Client: What is the target, and where does the binder sit on it?

Consultant: It is a bacterial 8-oxo-dGTP diphosphatase, an enzyme that breaks down an oxidised nucleotide. The site combines a pocket, lined by strands and a short helix, with the loops around it.

Client: Here is the target sequence: MIDVAAGVIIHNGKILIARRKVPGFSDEMWEFPGGKIRTGETPEQCLVREIREELDMEVEVIGFIGESIYKYPNRTIRLLAYVVRWLDGEPRLKDHSAVSWVSPDALDKYEFAPADVPIVRLIVESTNILSPKKANN

And here is the starting nanobody: QVQLVESGGGLVQAGGSLRLSCAASGSTISGYVAGWYRQAPGKQRELVAAISISGRTNYADSVKGRFTISRDNAKNTVYLQMNSLKPGDTAVYYCNLFINLKVTSDDYWGQGTQVTVSS

This is the structural model for those sequences.
């Protein structure tokens, strides 16, 4: 089982979704940005690193949303999803063919990677999941 | 190990038809974008047809209306139906399974099958 972190990046009530380059297609398999968690790395550290590397964005992880376990060909993935705040930078297309800022209500209009689908469902079904309450810090 | 084995190639007269098959082992084909590529002698390998995970298809302009890609996930097989073949379709045809997601990046190729179209 491979642990993967996914960032639900929020800005002005919208969520950043991304699609990686796929030969022959330009509108397939949307996902939340992220990547494999390295040995000795926290999920939060992974997201800051991956989003900086892939999108040139500086972010802060705010809170945990949930997990998805999915069996892809030759591997089982545990996707750990977090709400992420955009701090600085502008999204750049380095490893991705497209990015889009989408309202939560419009997420069901996009075809997501299978591991991301349960996270999309959590977002659509939970009105407050992206608006974390003040924590007792 | 993932292996892709193409079959169904051969010699055919112009105007004829062939059906290529790509049998996968070591993994299911579900969850991959599947494609057929071809390479003629002295030329670069080019995309001929692709089928997405959701079943959408895309074709090179030179084969639109003549070739049809399909997949059978239950048989773990990808097909290319080639009709109205022309001498310019002569090439080695390769099967490809591709995925590129944050969770995985896989790019598998078959060994190829020769298609020769005589005038």
């Amino acid at each position: 089982m491979i642990d993967v972190a996914a960032g639900v990046i929020i800005h002005n009530g919208k969520i950043l979704i991304a699609r990686r380059k796929v030969p022959g297609f330009s509108d397939e398999m949307w996902e939340f940005p992220g990547g494999k968690i390295r040995t000795g790395e926290t999920p939060e550290q992974c997201l800051v690193r991956e989003i900086r590397e892939e999108l040139d964005m500086e972010v802060e992880v705010i809170g945990f949303i949930g997990e998805s376990i999915y069996k892809y060909p030759n591997r089982t993935i545990r996707l750990l999803a977090y709400v992420v705040r955009w701090l600085d930078g502008e999204p750049r297309l380095k490893d991705h063919s497209a990015v889009s800022w989408v309202s939560p209500d419009a997420l069901d209009k996009y075809e997501f990677a299978p591991a991301d689908v349960p996270i999309v469902r959590l977002i659509v079904e939970s009105t407050n999941i992206l608006s974390p309450k003040k924590a007792n810090n | 190990q993932v292996q892709l084995v193409e079959s169904g190639g051969g010699l055919v007269q112009a105007g004829g038809s062939l059906r290529l098959s790509c049998a996968a082992s070591g993994s299911t084909i579900s969850g991959y974008v599947a494609g057929w590529y071809r390479q003629a002698p002295g030329k670069q390998r080019e995309l001929v047809a692709a089928i997405s995970i959701s079943g959408r298809t895309n074709y090179a302009d030179s084969v639109k209306g003549r070739f049809t890609i399909s997949r059978d996930n239950a048989k773990n097989t990808v097909y290319l139906q080639m009709n109205s073949l022309k001498p310019g379709d002569t090439a080695v045809y390769y099967c490809n399974l591709f995925i590129n997601l944050k969770v995985t990046s896989d790019d598998y190729w078959g060994q190829g099958t020769q298609v020769t179209v005589s005038s």

I number each chain sequentially, without an antibody numbering scheme. How should I read your answers?

Consultant: Every structure and outcome here is a computer prediction, and none is a measurement. Each variant is compared with the current lead, initially the starting nanobody, and replacements are always in the binder.

Client: Would you expect S27G in CDR1 and F98V in CDR3 to destabilise the complex?

Consultant: No, its stability likely stays about the same. Position 27 only grazes the target either way. The smaller V98 keeps target P23 but no longer reaches V22. Binder T28 and Y32 gain contacts with target P73 and N74, perhaps compensating, while binder I99 loses target Y72. The starting design remains the lead.

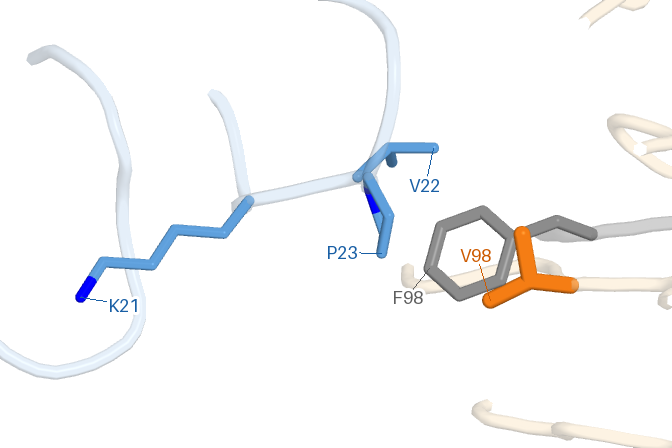
F98V beside target K21, V22 and P23, with the old side chain gray, the new one orange and target residues blue. These views use one predicted model apiece and draw its polar contacts as dashes; the description keeps to bonds found in a majority of the models.

Client: With K102R in CDR3, would you call the result a stronger or weaker binder?

Consultant: Weaker, by prediction. Binder K102 reaches into the pocket, forming salt bridges with target E31 and D116 and a hydrogen bond to the F32 backbone. Arginine keeps the charge with a bulkier tip, but this variant has no reliable pose, so the cause is uncertain.

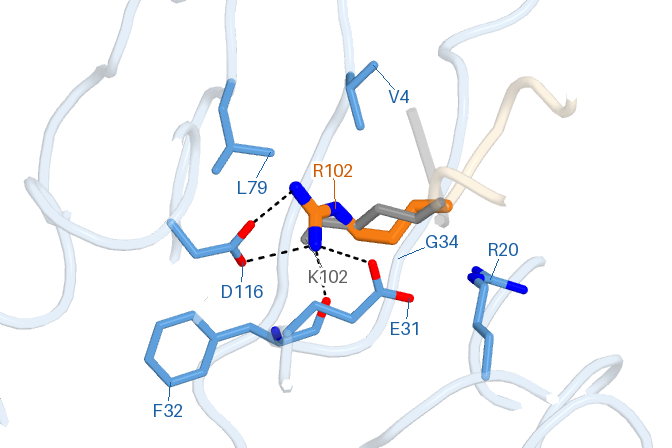
K102R among target V4, R20, E31, F32, G34, L79 and D116.

Client: In what direction, if any, would S54T in CDR2 and Y108N in CDR3 move binding?

Consultant: Sharply downward, the prediction says. In the lead, binder S54 hydrogen-bonds to target E111, and binder Y108 just brushes target N74. The variant cannot be placed with confidence, and those modest contacts do not explain so large a fall.

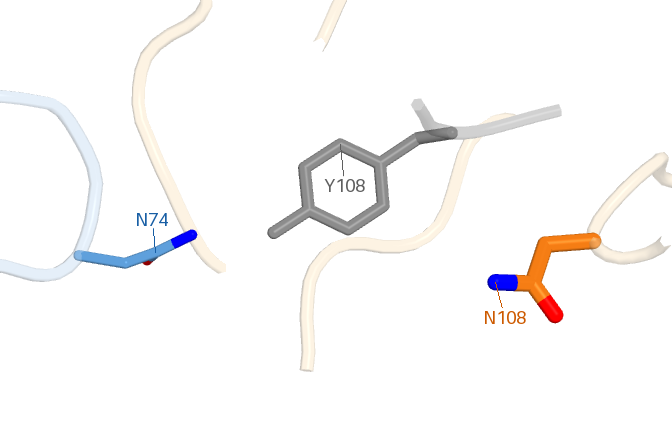
Y108N near target N74, with the variant laid onto the earlier design's pose.

Client: Would you expect R56K in CDR2 to loosen the binder's hold?

Consultant: No, it is predicted to tighten it. The arginine forms a salt bridge with target D27, whereas the lysine lies against target E28 and pairs with E111. Its compact charged tip may fit better between those acids. Binder S27 also gains a hydrogen bond to target N74. This becomes the current lead.

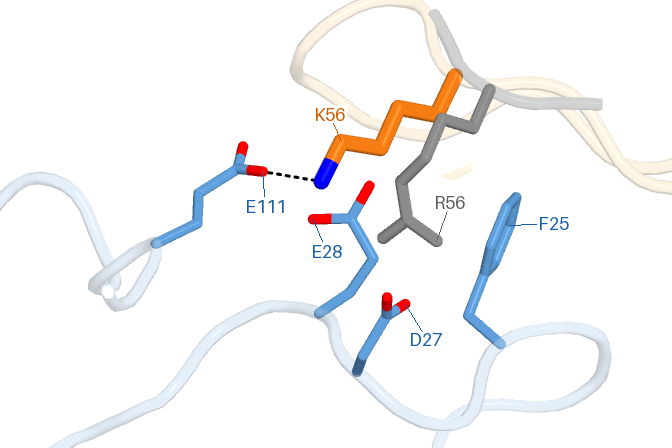
R56K with target F25, D27, E28 and E111.

Client: Would I99L in CDR3 leave it binding any differently?

Consultant: Yes, more strongly in the model. Isoleucine rests against target Y72, while leucine only skims Y72 and M29, and binder K102 loses target L79. The contacts do not account for the gain, though moving the side-chain branch away from the backbone might ease the loop's shape. I99L is carried forward.

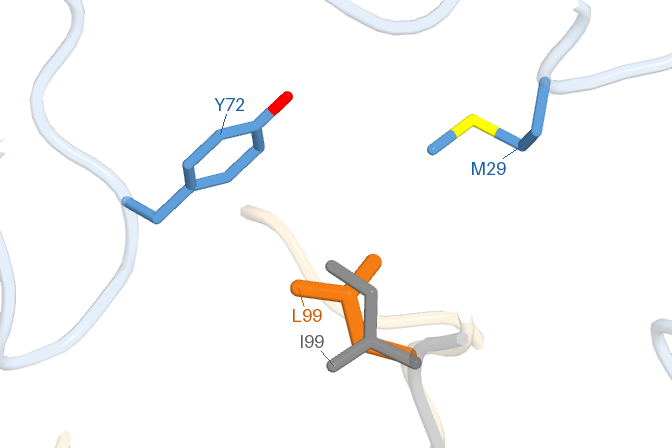
I99L beside target M29 and Y72.

Client: Would G26N and S27N in CDR1, with L101H in CDR3, destabilise the complex?

Consultant: Yes, it is likely destabilised. N26 has no stable contact, and N27 exchanges the hydrogen bond to target N74 for contact with P73. Binder L101 nestles among target M29, Y72 and A113; histidine keeps only A113 and adds a hydrogen bond to D116. Binder K102 also loses its salt bridge to target E31. A polar ring may suit this greasy patch poorly, but the three effects cannot be separated.

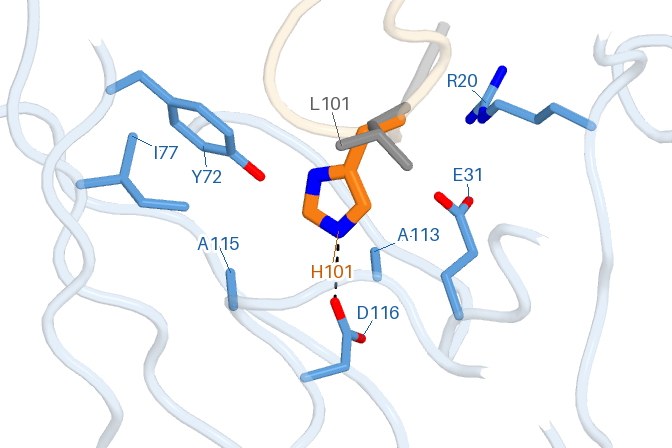
L101H among target R20, E31, Y72, I77, A113, A115 and D116.

Client: Would S52R and K56H, both in CDR2, make a stronger or weaker binder?

Consultant: A much weaker one, as modelled. The small S52 sits against target F25 and hydrogen-bonds to E28. Arginine gives up both to pair with target E111. Meanwhile H56 loses the salt bridges that the lead's lysine makes with E28 and E111. Binder N58 loses its hydrogen bond to the target G24 backbone too, suggesting that one new ion pair cannot repay the disruption.

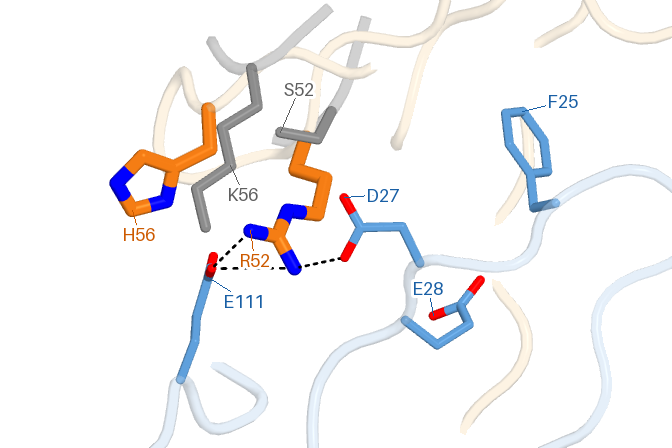
S52R and K56H with target F25, D27, E28 and E111.

Client: Which way, if any, would S27P in CDR1 and T104S in CDR3 move binding?

Consultant: Downward, by prediction. Proline touches target P73 and N74 but lacks serine's hydrogen bond to N74. S104 still hydrogen-bonds to target R75 but, without threonine's methyl group, no longer packs against it. Binder L101 also loses target M29 and A113, so a looser CDR3 may contribute.

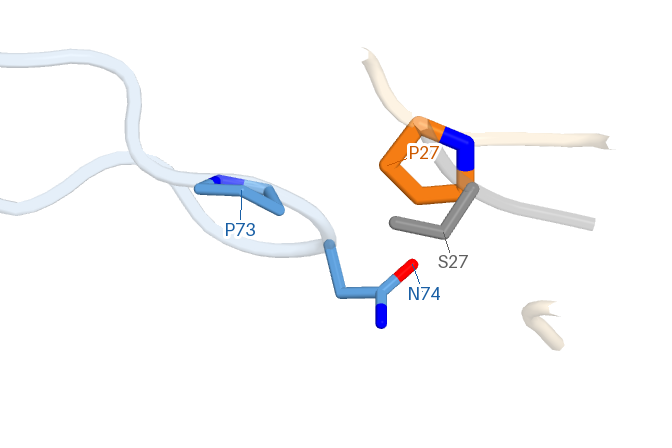
S27P beside target P73 and N74.

Client: Would K102R, made on the current lead, loosen the hold?

Consultant: Yes, the modelled hold loosens. Arginine keeps the salt bridges to target E31 and D116 and adds contact with L79, but loses the hydrogen bond to the F32 backbone. Binder S54 also loses its bond to target E111. In this setting, the right charge seems insufficient without the precise fit.

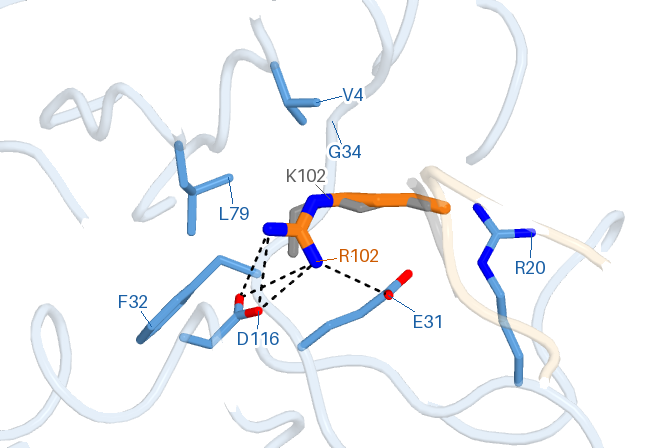
K102R in the pocket with target V4, R20, E31, F32, G34, L79 and D116.

Client: Would S105R in CDR3 change how it binds?

Consultant: No, predicted binding is essentially the same. Neither serine nor arginine makes lasting contact with the target, so the added charge apparently has little to act on. The lead is unchanged.

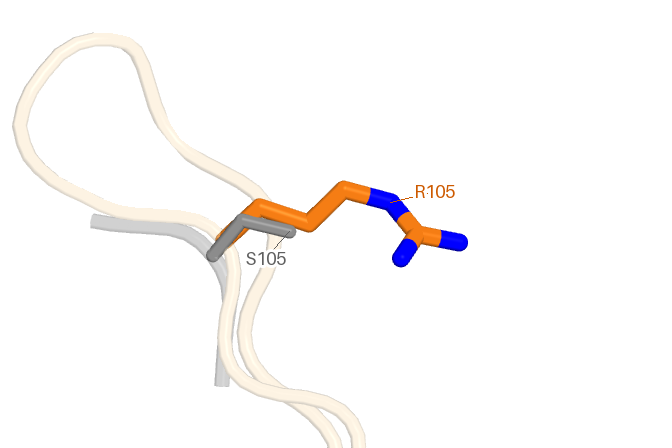
S105R, with no target residue close enough to be drawn.

Client: Would S27D in CDR1 and V103T in CDR3 destabilise the complex?

Consultant: Yes, it is likely destabilised a great deal. D27 touches target P73 but loses the hydrogen bond to N74, and binder Y32 slips off P73. V103 lies against target V4, Y72 and I77, and threonine loses Y72. It has valine's shape but brings a hydroxyl into nonpolar surroundings, which may be costly. Either replacement could be responsible.

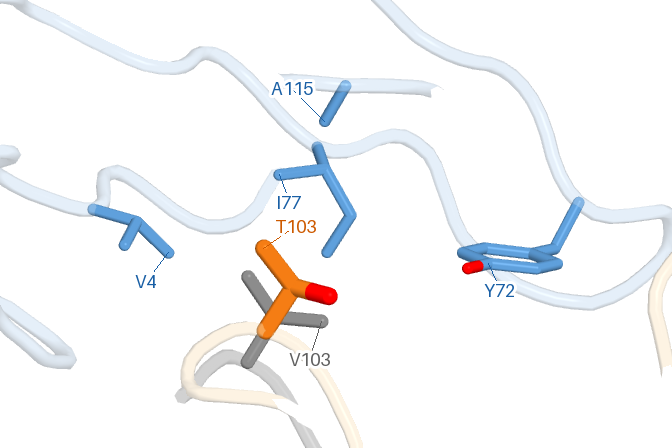
V103T among target V4, Y72, I77 and A115.

Client: Would K102R, T104I and S105R together, all in CDR3, give a stronger or weaker binder?

Consultant: Stronger, by prediction, and all three enter the lead. Here R102 keeps both salt bridges and the hydrogen bond to target F32, while adding G35 and L79. I104 trades threonine's hydrogen bond to target R75 for nonpolar packing across Y72, R75 and I77. Binder V103 shifts toward target G35 and K36, and R105 has no settled contact. Since K102R alone scores as a loss and S105R alone as neutral, I104 may let the loop accommodate arginine, but it is never tested alone.

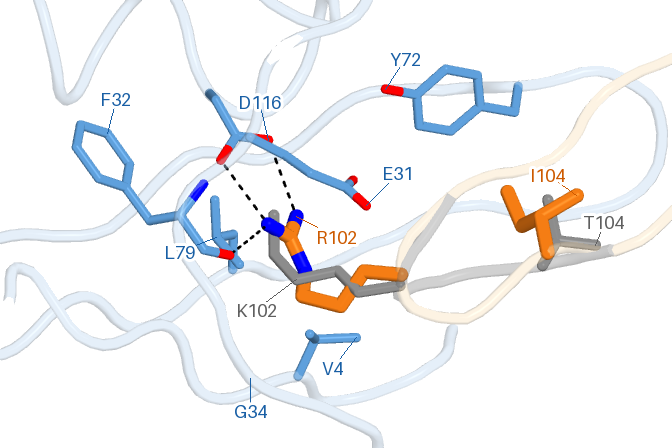
K102R and T104I with target V4, E31, F32, G34, Y72, L79 and D116.

Client: In what direction would S30E in CDR1 and S54Y in CDR2 move binding?

Consultant: Upward, in the model. S30 has no regular partner, and E30 merely brushes target P73. At 54, serine's hydrogen bond to target E111 gives way to one between tyrosine and the F112 backbone, plausibly through its longer reach. Binder I53 gains target P114, though binder K56 loses its salt bridge to target E28. Both replacements are carried forward.

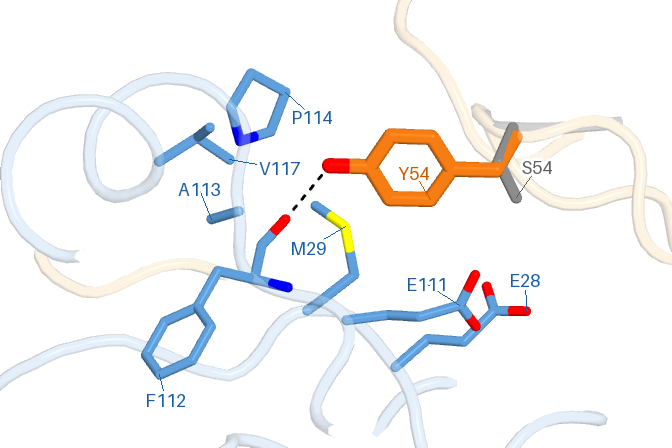
S54Y with target E28, M29, E111, F112, A113, P114 and V117.

Client: Would Y54G then loosen the hold?

Consultant: Yes, it is expected to loosen. Glycine loses the hydrogen bond to the target F112 backbone and makes no lasting contact instead. This single replacement supports a contribution from tyrosine, though glycine's flexibility could also matter.

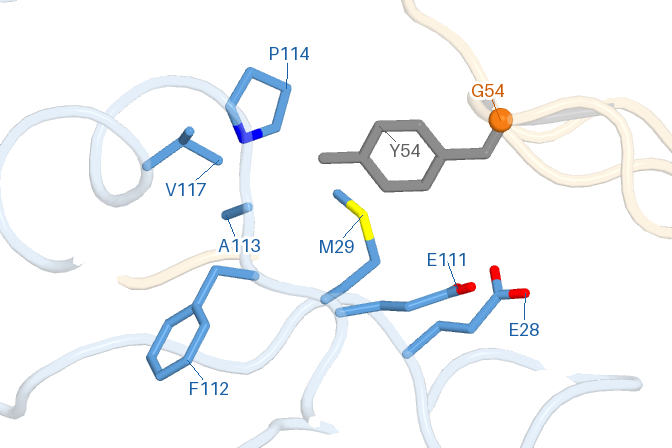
Y54G with target E28, M29, E111, F112, A113, P114 and V117.

Client: Would V33W in CDR1 and R102D in CDR3 leave it binding any differently?

Consultant: Yes, more weakly, by prediction. Tryptophan keeps valine's contacts with target V22 and F25 and adds packing and a hydrogen bond at P23. D102 finds target R20, G34 and H96, but loses the salt bridges to E31 and D116 and puts negative charge near the target's E31 and E54. Repulsion is the likelier cause, although neither replacement is isolated.

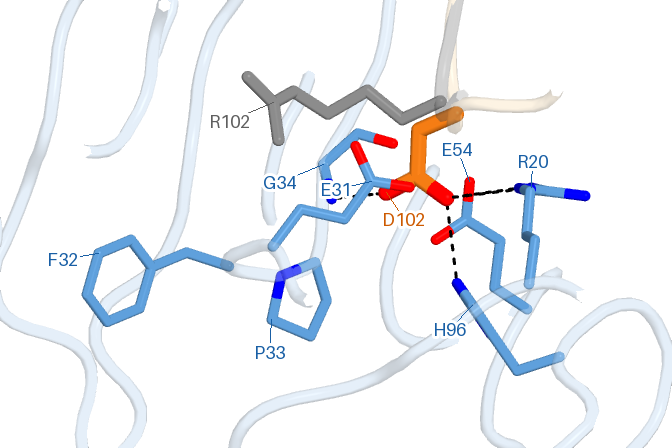
R102D among target R20, E31, F32, P33, G34, E54 and H96.

Client: Would I53H in CDR2 destabilise the complex?

Consultant: Yes, it is likely destabilised. Isoleucine spans target M29 and P114, while histidine keeps only P114. Binder Y54 gains contact with target E111, but that apparently cannot replace the nonpolar fit against methionine.

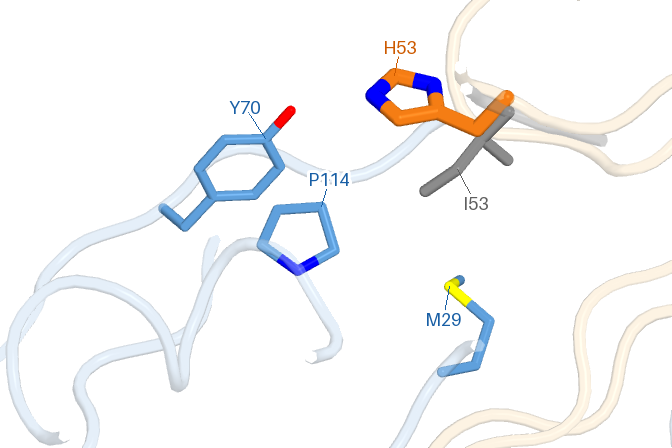
I53H beside target M29, Y70 and P114.

Client: Which design comes out best overall?

Consultant: The one carrying S30E, I99L, S54Y, R56K, K102R, T104I and S105R. It is predicted to bind far better than the start, with a confidently modelled interface.

Its sequence is: QVQLVESGGGLVQAGGSLRLSCAASGSTIEGYVAGWYRQAPGKQRELVAAISIYGKTNYADSVKGRFTISRDNAKNTVYLQMNSLKPGDTAVYYCNLFLNLRVIRDDYWGQGTQVTVSS

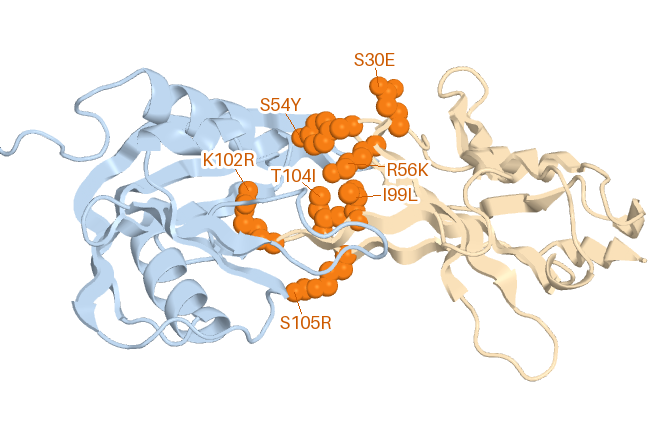
The whole final complex, with the target pale blue, the binder pale orange and side chains that differ from the start as orange spheres.

Client: What does this target want from a binder?

Consultant: The predictions favor a long, positive side chain at binder 102 that pairs with target E31 and D116 and bonds to the F32 backbone. Lysine serves, while arginine comes out ahead only alongside I104 and R105. Around it they favor nonpolar residues: L101 against target M29, Y72 and A113, V103 against V4, and I104 against Y72 and R75. Leucine is preferred at 99, for unclear reasons.

In CDR2 they favor a small S52 by target F25 and E28, I53 across M29 and P114, Y54 reaching the F112 backbone, and K56 near E28. Binder V33, N58 and F98 cover the target loop from V22 to F25, while binder S27 bonds to target N74 and binder D106 pairs with target R75.

They argue against histidine at 53 and glycine at 54. More tentatively, since these come only in combinations, they disfavor an acid at 102, polar side chains at 101 or 103, and a bulky residue at 52.